The binder covers a mostly β-stranded face of Gar1, a protein of the H/ACA RNA-protein complex, here from Methanosarcinales. Hydrophobic and aromatic side chains share this surface with charged and polar ones. Nothing here draws on binding experiments: every structure and every outcome is a prediction.

Target sequence: MKRLGTVLHVIHNGILIVRCEGRMKGTWLNSVVLSEELIRLGRVVDIFGPVSRPYCSIKPFKGSKPRIHKLKDRMVYIK

Starting binder sequence: MSLRFISEVRSPNIYIFTFFDEKTGRDLNVYVFIDEDGRPTPYPSARFFGGDYERPQKVDLRFRPLSEDRAEIEIVMPDGEVNRVEVEL

Predicted complex (target, then binder):
């Protein structure tokens, strides 16, 4: 379990934007993202921004939709 | 122009502008990155959420400062249509 980063925003279509910790890593792409409670939230579908200050877009799984709006400012994790 | 402004988010190191594309019914995000001095960098990114949602599509854009507080962003949509939007920085 590794810290991915903090949820910055949930956009209109339900995608989570995460400010990632550390330097950009291509291996983040397609990774399953977990909540602080270790609940599966979705997958990393995009990585963008400066290499030293990267951001990720998370597409939530179908069943996670009610939970994602409570996630602003929370830490999320990668398996 | 097919893009309609929906929302913006401002944080210390990134501004996120979300637009709705009326042609497709899909969202487009523009990300303006903010440097350590609090100034927008001239290399924003854009992503179009038009496909099956497996990956947002990168779209080409051009960033043109109009003043210290405003910029025009020219966006080339996946179908080749060019949209120009003005954002407050």
């Amino acid at each position: 379990m590794k810290r991915l980063g903090t949820v910055l925003h949930v956009i209109h279509n339900g995608i989570l934007i995460v400010r990632c910790e550390g330097r950009m890593k291509g291996t983040w792409l397609n990774s399953v993202v977990l909540s602080e409670e270790l609940i599966r939230l979705g997958r990393v579908v995009d990585i963008f921004g400066p290499v030293s200050r990267p951001y990720c877009s998370i597409k939530p799984f179908k069943g996670s939709k009610p939970r994602i709006h409570k996630l602003k400012d929370r830490m999320v994790y990668i398996k | 122009m097919s893009l309609r402004f929906i929302s913006e988010v401002r944080s210390p190191n990134i501004y996120i502008f979300t637009f709705f594309d009326e042609k497709t019914g899909r969202d487009l995000n523009v990300y303006v990155f903010i440097d350590e001095d609090g100034r927008p960098t001239p290399y924003p990114s854009a992503r179009f959420f038009g496909g099956d949602y497996e990956r947002p599509q990168k779209v080409d854009l051009r960033f043109r400062p109009l003043s210290e507080d405003r910029a025009e962003i020219e966006i080339v949509m996946p179908d080749g249509e060019v949209n120009r939007v003005e954002v407050e920085l």

Each step makes several changes to the parent sequence, the best design up to that point, and is judged against it. Residues belong to the binder unless marked as Gar1's or the target's.

## Step 1: I14L, F49W

I14, on the binder's second strand, rests on Gar1 Y55, while the loop residue F49 lies against Gar1 I11 and I15. The modelled interface improves, and this design becomes the parent sequence.

L14 reaches Gar1 F48 as well as Y55, and W49 settles on Gar1 I15 and V45. R47 also gains a hydrogen bond to the backbone of Gar1 I47. Better hydrophobic packing is the likely reason, though neither change is tested alone.

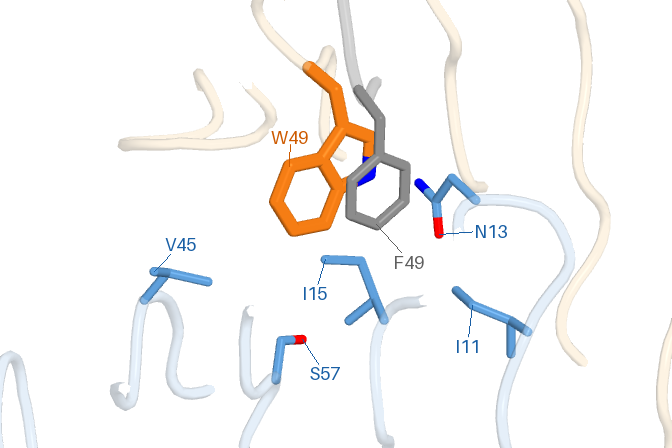
F49W, with the old side chain in gray, the new one in orange, and target residues I11, N13, I15, V45 and S57 in blue. Throughout, dashed lines are the polar contacts of just the one model drawn; the text goes by what most predictions agree on, which may be fewer bonds.

## Step 2: R47Q, D52E, E54G

R47, on the fourth strand, forms a salt bridge with Gar1 D46 besides its backbone bond. In the following loop, D52 makes a backbone hydrogen bond to Gar1 K59, and E54 pairs with that lysine's charge. The modelled interface deteriorates sharply.

No reliable binding arrangement emerges. Neither glutamine nor glycine can form a salt bridge, so lost charge pairing is a plausible cause.

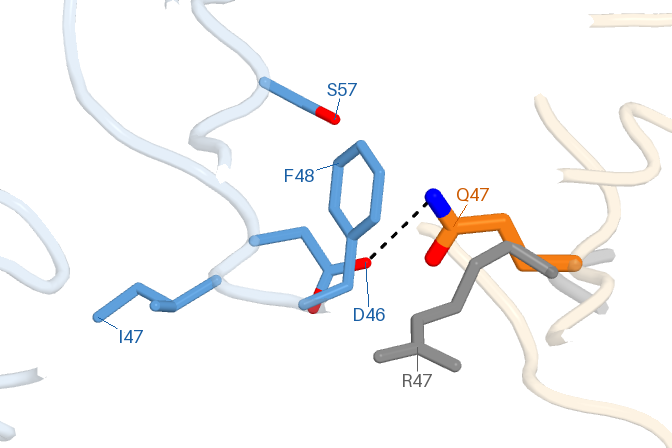
R47Q with target residues D46, I47, F48 and S57.

## Step 3: N29D, F33L, D52E

On the third strand, N29 grazes Gar1 I11, and F33 covers Gar1 F48, G49, P50 and Y55. D52 has its backbone bond to Gar1 K59. Together, the changes make the modelled interface deteriorate.

D29 gains a hydrogen bond to Gar1 H12, but L33 misses Gar1 F48 and E52 holds no lasting contact. Leucine may cover this broad patch less well than a flat ring.

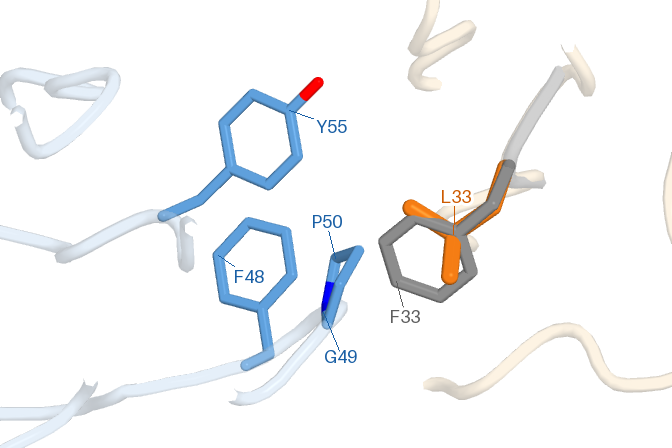
F33L with target residues F48, G49, P50 and Y55.

## Step 4: I6L, L14Y

I6, on the first strand, leans on Gar1 H12, and L14 sits against Gar1 F48 and Y55. A large deterioration of the modelled interface follows.

L6 hardly reaches the histidine. Y14 gives up Gar1 F48 for L8, H9 and I17, hydrogen bonding to H9, while V9 and I16 lose packing. The larger ring may displace its neighbours, offsetting its own new contacts.

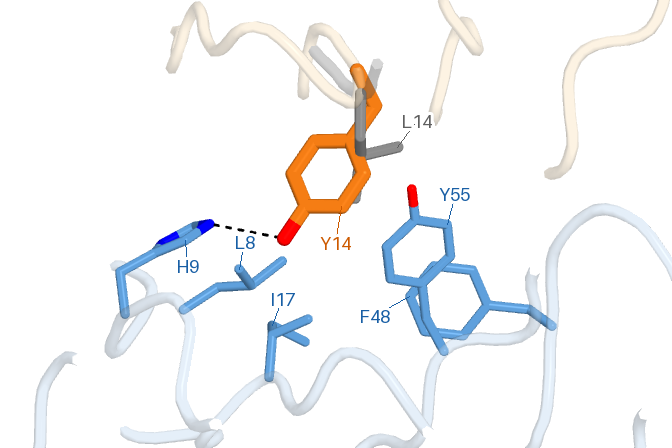
L14Y with target residues L8, H9, I17, F48 and Y55.

## Step 5: D27H, F33T, Y53H

D27, on the third strand, brushes Gar1 H12 and N13. F33 spans the patch around Gar1 F48, and the loop residue Y53 rests on Gar1 N13. The modelled interface deteriorates markedly.

H27 packs against Gar1 H12, but T33 only skims Gar1 G49 and P50, H53 barely meets Gar1 K59, and E54 loses its salt bridge. Threonine is probably too small to replace the ring.

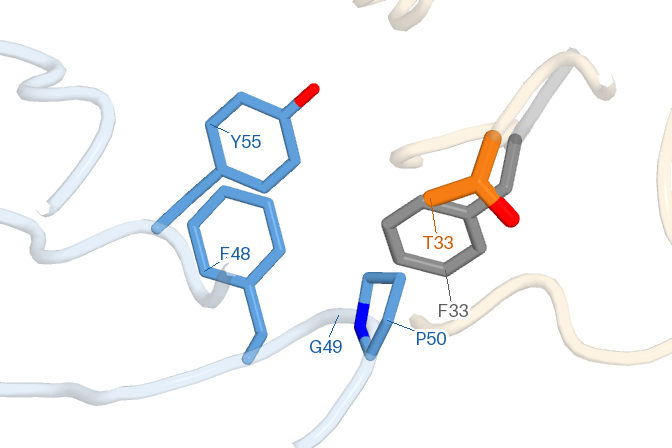
F33T with target residues F48, G49, P50 and Y55.

## Step 6: V9S, R47Y, W49T

V9, on the first strand, touches Gar1 H9. R47 pairs with Gar1 D46, and W49 covers Gar1 I15 and V45. Here the modelled interface deteriorates severely.

The binder has no dependable predicted placement. The changes remove a positive charge and much hydrophobic surface, and either loss could be responsible.

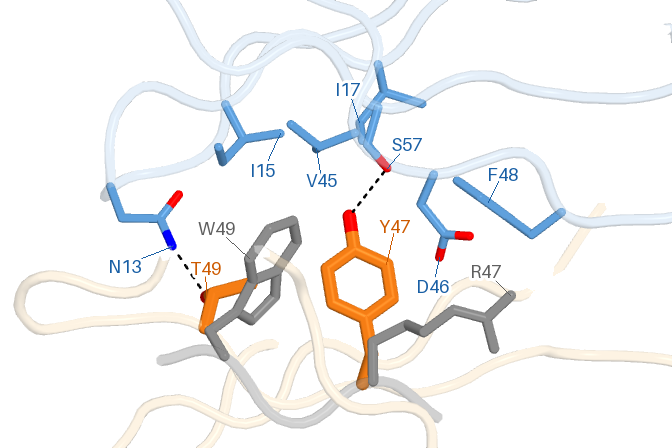
R47Y and W49T with target residues including I15, V45, D46 and F48.

## Step 7: S11N, F33Y

S11, on the first strand, contacts Gar1 L8, and F33 lies across Gar1 F48, G49, P50 and Y55. The modelled interface is essentially unchanged, so the parent sequence stays.

N11 still meets the leucine. Y33 keeps the ring's contacts and adds a hydrogen bond to the backbone of Gar1 G49. Tyrosine seems tolerated, but the extra bond brings no evident gain, perhaps because it only replaces bonds to water.

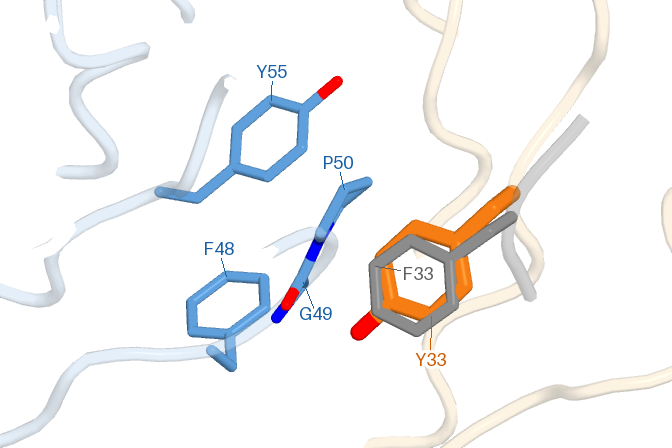
F33Y with target residues F48, G49, P50 and Y55.

## Step 8: I16D, Y31W, R47M

I16, on the second strand, packs against Gar1 I17, and Y31, on the third, against Gar1 F48. R47 holds Gar1 D46 and the I47 backbone. With these changes, the modelled interface deteriorates greatly.

D16 hydrogen bonds to Gar1 H9 but puts a charge against Gar1 I11, which is probably costly. W31 stays on Gar1 F48. M47 touches Gar1 D46 without arginine's polar bonds, and a new salt bridge from K58 to that aspartate does not rescue the design.

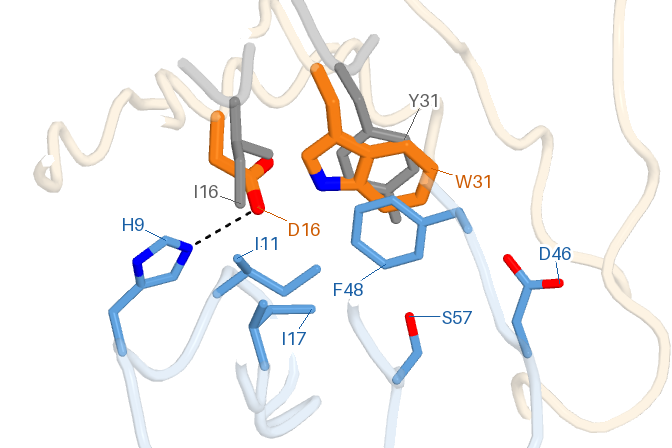
I16D and Y31W with target residues including H9, I11, I17 and F48.

## Step 9: S11I, Y53Q

S11 sits by Gar1 L8, and Y53 by Gar1 N13. The result is a deterioration of the modelled interface.

I11 keeps the leucine contact, and Q53 makes a backbone hydrogen bond to Gar1 K59. Elsewhere, I16 leaves Gar1 I17 and R47 loses its bond to the target backbone. The contacts do not show which change is responsible.

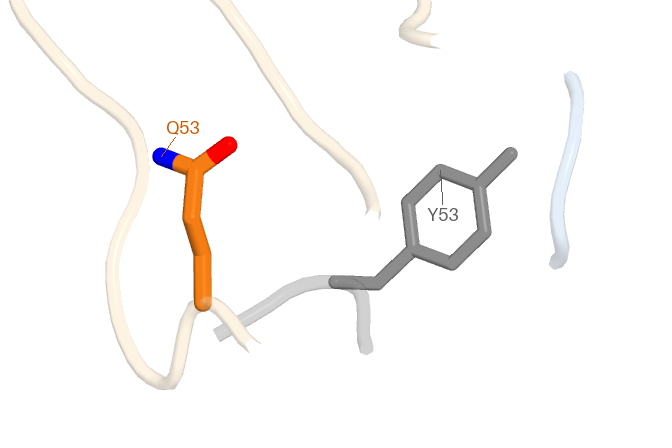
Y53Q, with the old binder laid onto the new pose and no target residue close enough to be drawn.

## Step 10: S11L, Y53A, E54D

S11 and Y53 again start against Gar1 L8 and N13, respectively, while E54 packs and pairs with Gar1 K59. This combination improves the modelled interface and becomes the parent sequence.

L11 rests on Gar1 L8, A53 makes little contact, and the shorter D54 keeps the salt bridge. Farther away, N13 and E36 regain their starting contacts with Gar1 R53, and D27 regains its hydrogen bond to Gar1 H12. The binder may be seated better overall, but no single change can take the credit.

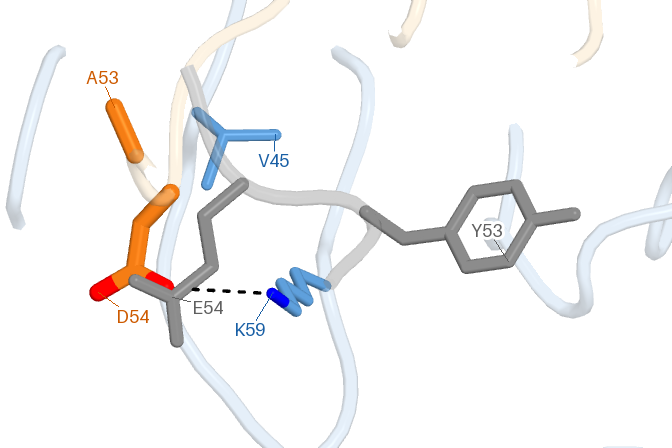
Y53A and E54D with target residues V45 and K59, the old binder laid onto the new pose.

## Step 11: L14E, N29V, R47M

L14 lies on Gar1 F48 and Y55, N29 lightly touches Gar1 I11 and N13, and R47 pairs with Gar1 D46. The modelled interface deteriorates steeply.

The prediction settles on no trustworthy complex. Placing an acid against aromatic rings is probably unfavorable, as is removing the aspartate's charge partner.

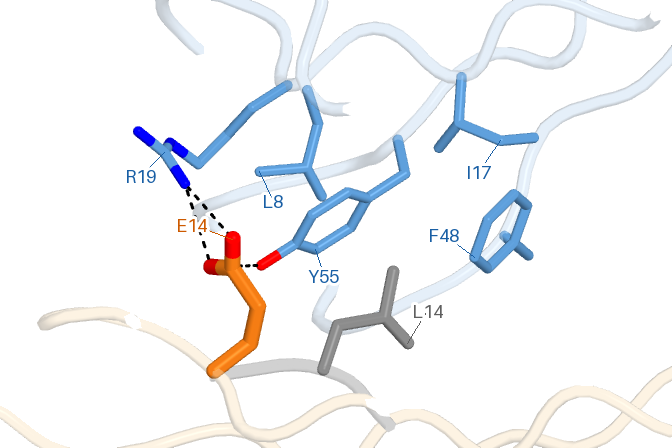
L14E with target residues L8, I17, R19, F48 and Y55.

## Step 12: N13V, R47Q, A53M

The loop residue N13 packs against Gar1 R53, R47 bridges to Gar1 D46, and A53 grazes Gar1 K59. These changes bring a major deterioration of the modelled interface.

V13 shifts to Gar1 R19 and Y55, M53 makes a backbone bond to Gar1 K59, and Q47 scarcely touches the target. E36 also loses its salt bridge. Glutamine can donate hydrogen bonds but is neutral and shorter than arginine, suggesting that charge and reach matter at position 47.

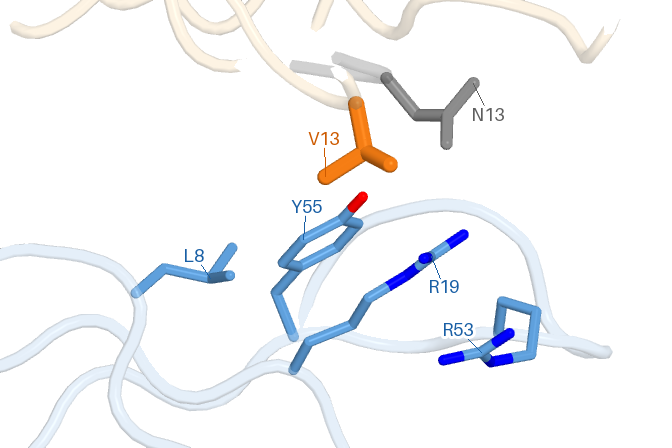
N13V with target residues L8, R19, R53 and Y55.

## Step 13: L11N, T18L

L11 contacts Gar1 L8, and T18, on the second strand, contacts Gar1 H12. The modelled interface deteriorates by a wide margin.

Both new residues keep those partners, yet I6 and I16 lose packing and R47 loses its bond to the target backbone. Asparagine at 11 appeared tolerable in step 7, so crowding by L18 is a suspect, although the parent sequence was different then.

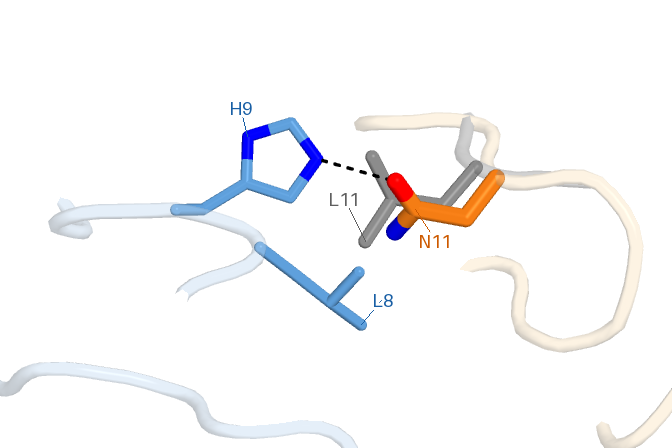
L11N with target residues L8 and H9.

## Step 14: E8R, L11S, D54E

E8, on the first strand, has no persistent target contact. L11 rests on Gar1 L8, and D54 pairs with Gar1 K59. On balance, the modelled interface deteriorates.

R8 also finds no partner, and S11 touches Gar1 L8 and H9. E54 misses the lysine, and D27 loses its hydrogen bond. Those losses may explain the result, though glutamate did form the salt bridge in an earlier parent sequence.

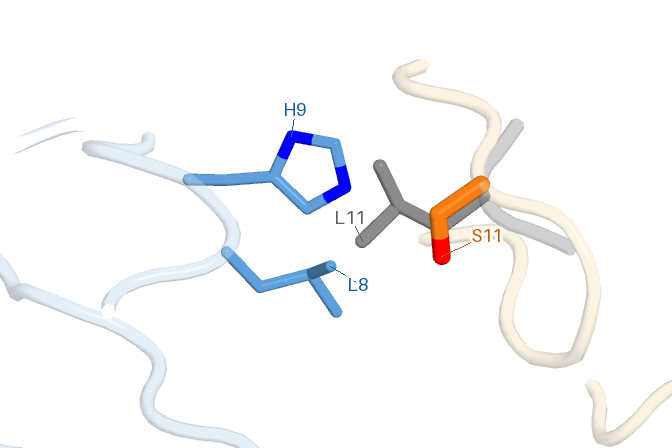
L11S with target residues L8 and H9.

## Step 15: D27H, D54L

D27 hydrogen bonds to Gar1 H12, and D54 forms the salt bridge with Gar1 K59. The modelled interface deteriorates heavily.

H27 merely packs on the histidine, L54 just brushes Gar1 V45, and N13 and E36 let go of Gar1 R53. Packing apparently makes a poor substitute for these acids' polar bonds.

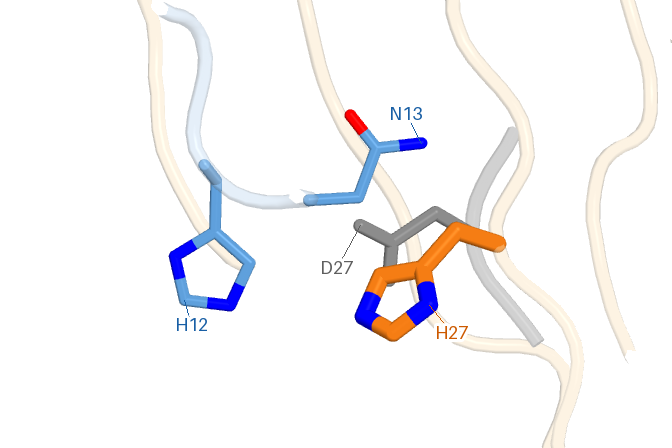
D27H with target residues H12 and N13.

## Step 16: N13Q, R55N

N13 lies against Gar1 R53. The loop residue R55 stretches over Gar1 L29 and V45 and hydrogen bonds to Gar1 N30. For the modelled interface, the deterioration is large.

Both replacements make only glancing contact, and D27 and E36 lose their polar bonds. Asparagine is probably too short to combine packing and hydrogen bonding as arginine does.

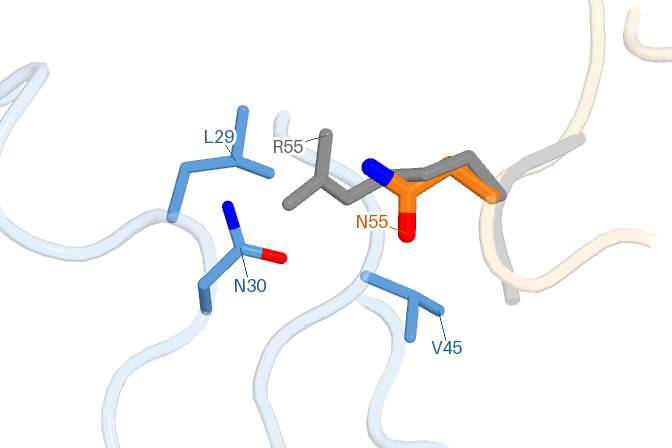
R55N with target residues L29, N30 and V45.

## Step 17: F33M, W49I

F33 covers Gar1 F48, G49, P50 and Y55, and W49 covers Gar1 I15 and V45. The modelled interface deteriorates substantially.

M33 loses Gar1 P50, I49 loses Gar1 V45, and the contacts with Gar1 R53 disappear. Both replacements are hydrophobic, so the breadth of the rings is probably what is missing.

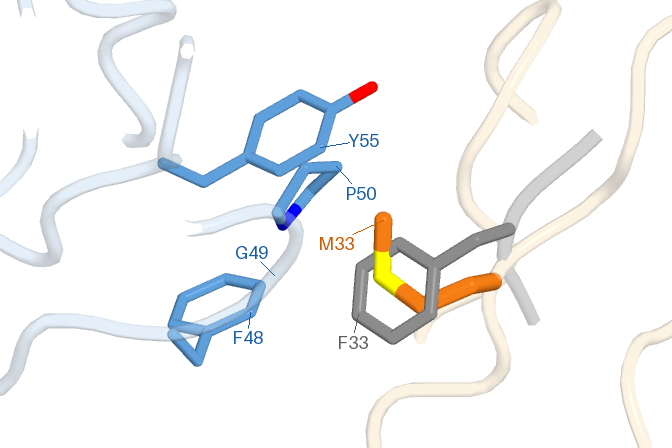
F33M with target residues F48, G49, P50 and Y55.

## What the predictions favor

The best design comes from step 10 and carries S11L, I14L, F49W, Y53A and E54D. Its modelled interface is confidently predicted and greatly improved over the start.

Final binder sequence: MSLRFISEVRLPNLYIFTFFDEKTGRDLNVYVFIDEDGRPTPYPSARFWGGDADRPQKVDLRFRPLSEDRAEIEIVMPDGEVNRVEVEL

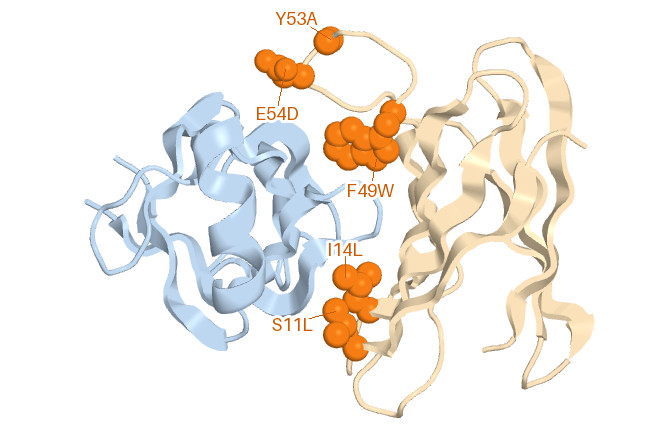
The final complex, with the target in pale blue, the binder in pale orange, and side chains that differ from the start as orange spheres.

Because changes always come in groups, preferences at individual positions are inferences. The predictions favor broad rings on Gar1's hydrophobic patches: phenylalanine or tyrosine at 33 over Gar1 F48, G49, P50 and Y55, and tryptophan at 49 over Gar1 I15 and V45. Y31 and L14 add packing on Gar1 F48, while I6, V9, L11, I16 and T18 cover the stretch from Gar1 L8 to H12.

Around this packing, they favor matched polar partners. Every design that replaces R47, the partner of Gar1 D46, fares far worse. Acids suit position 54 opposite Gar1 K59, 36 opposite Gar1 R53, and 27 beside Gar1 H12. N13 also rests on Gar1 R53, and the long R55 reaches Gar1 L29, N30 and V45.

The predictions disfavor removing those charges, replacing the rings at 33 and 49 with nonaromatic side chains, putting acids at 14 or 16, and adding bulk at 14 or 18. A new hydrogen bond seems to offer little when it comes at the cost of existing packing.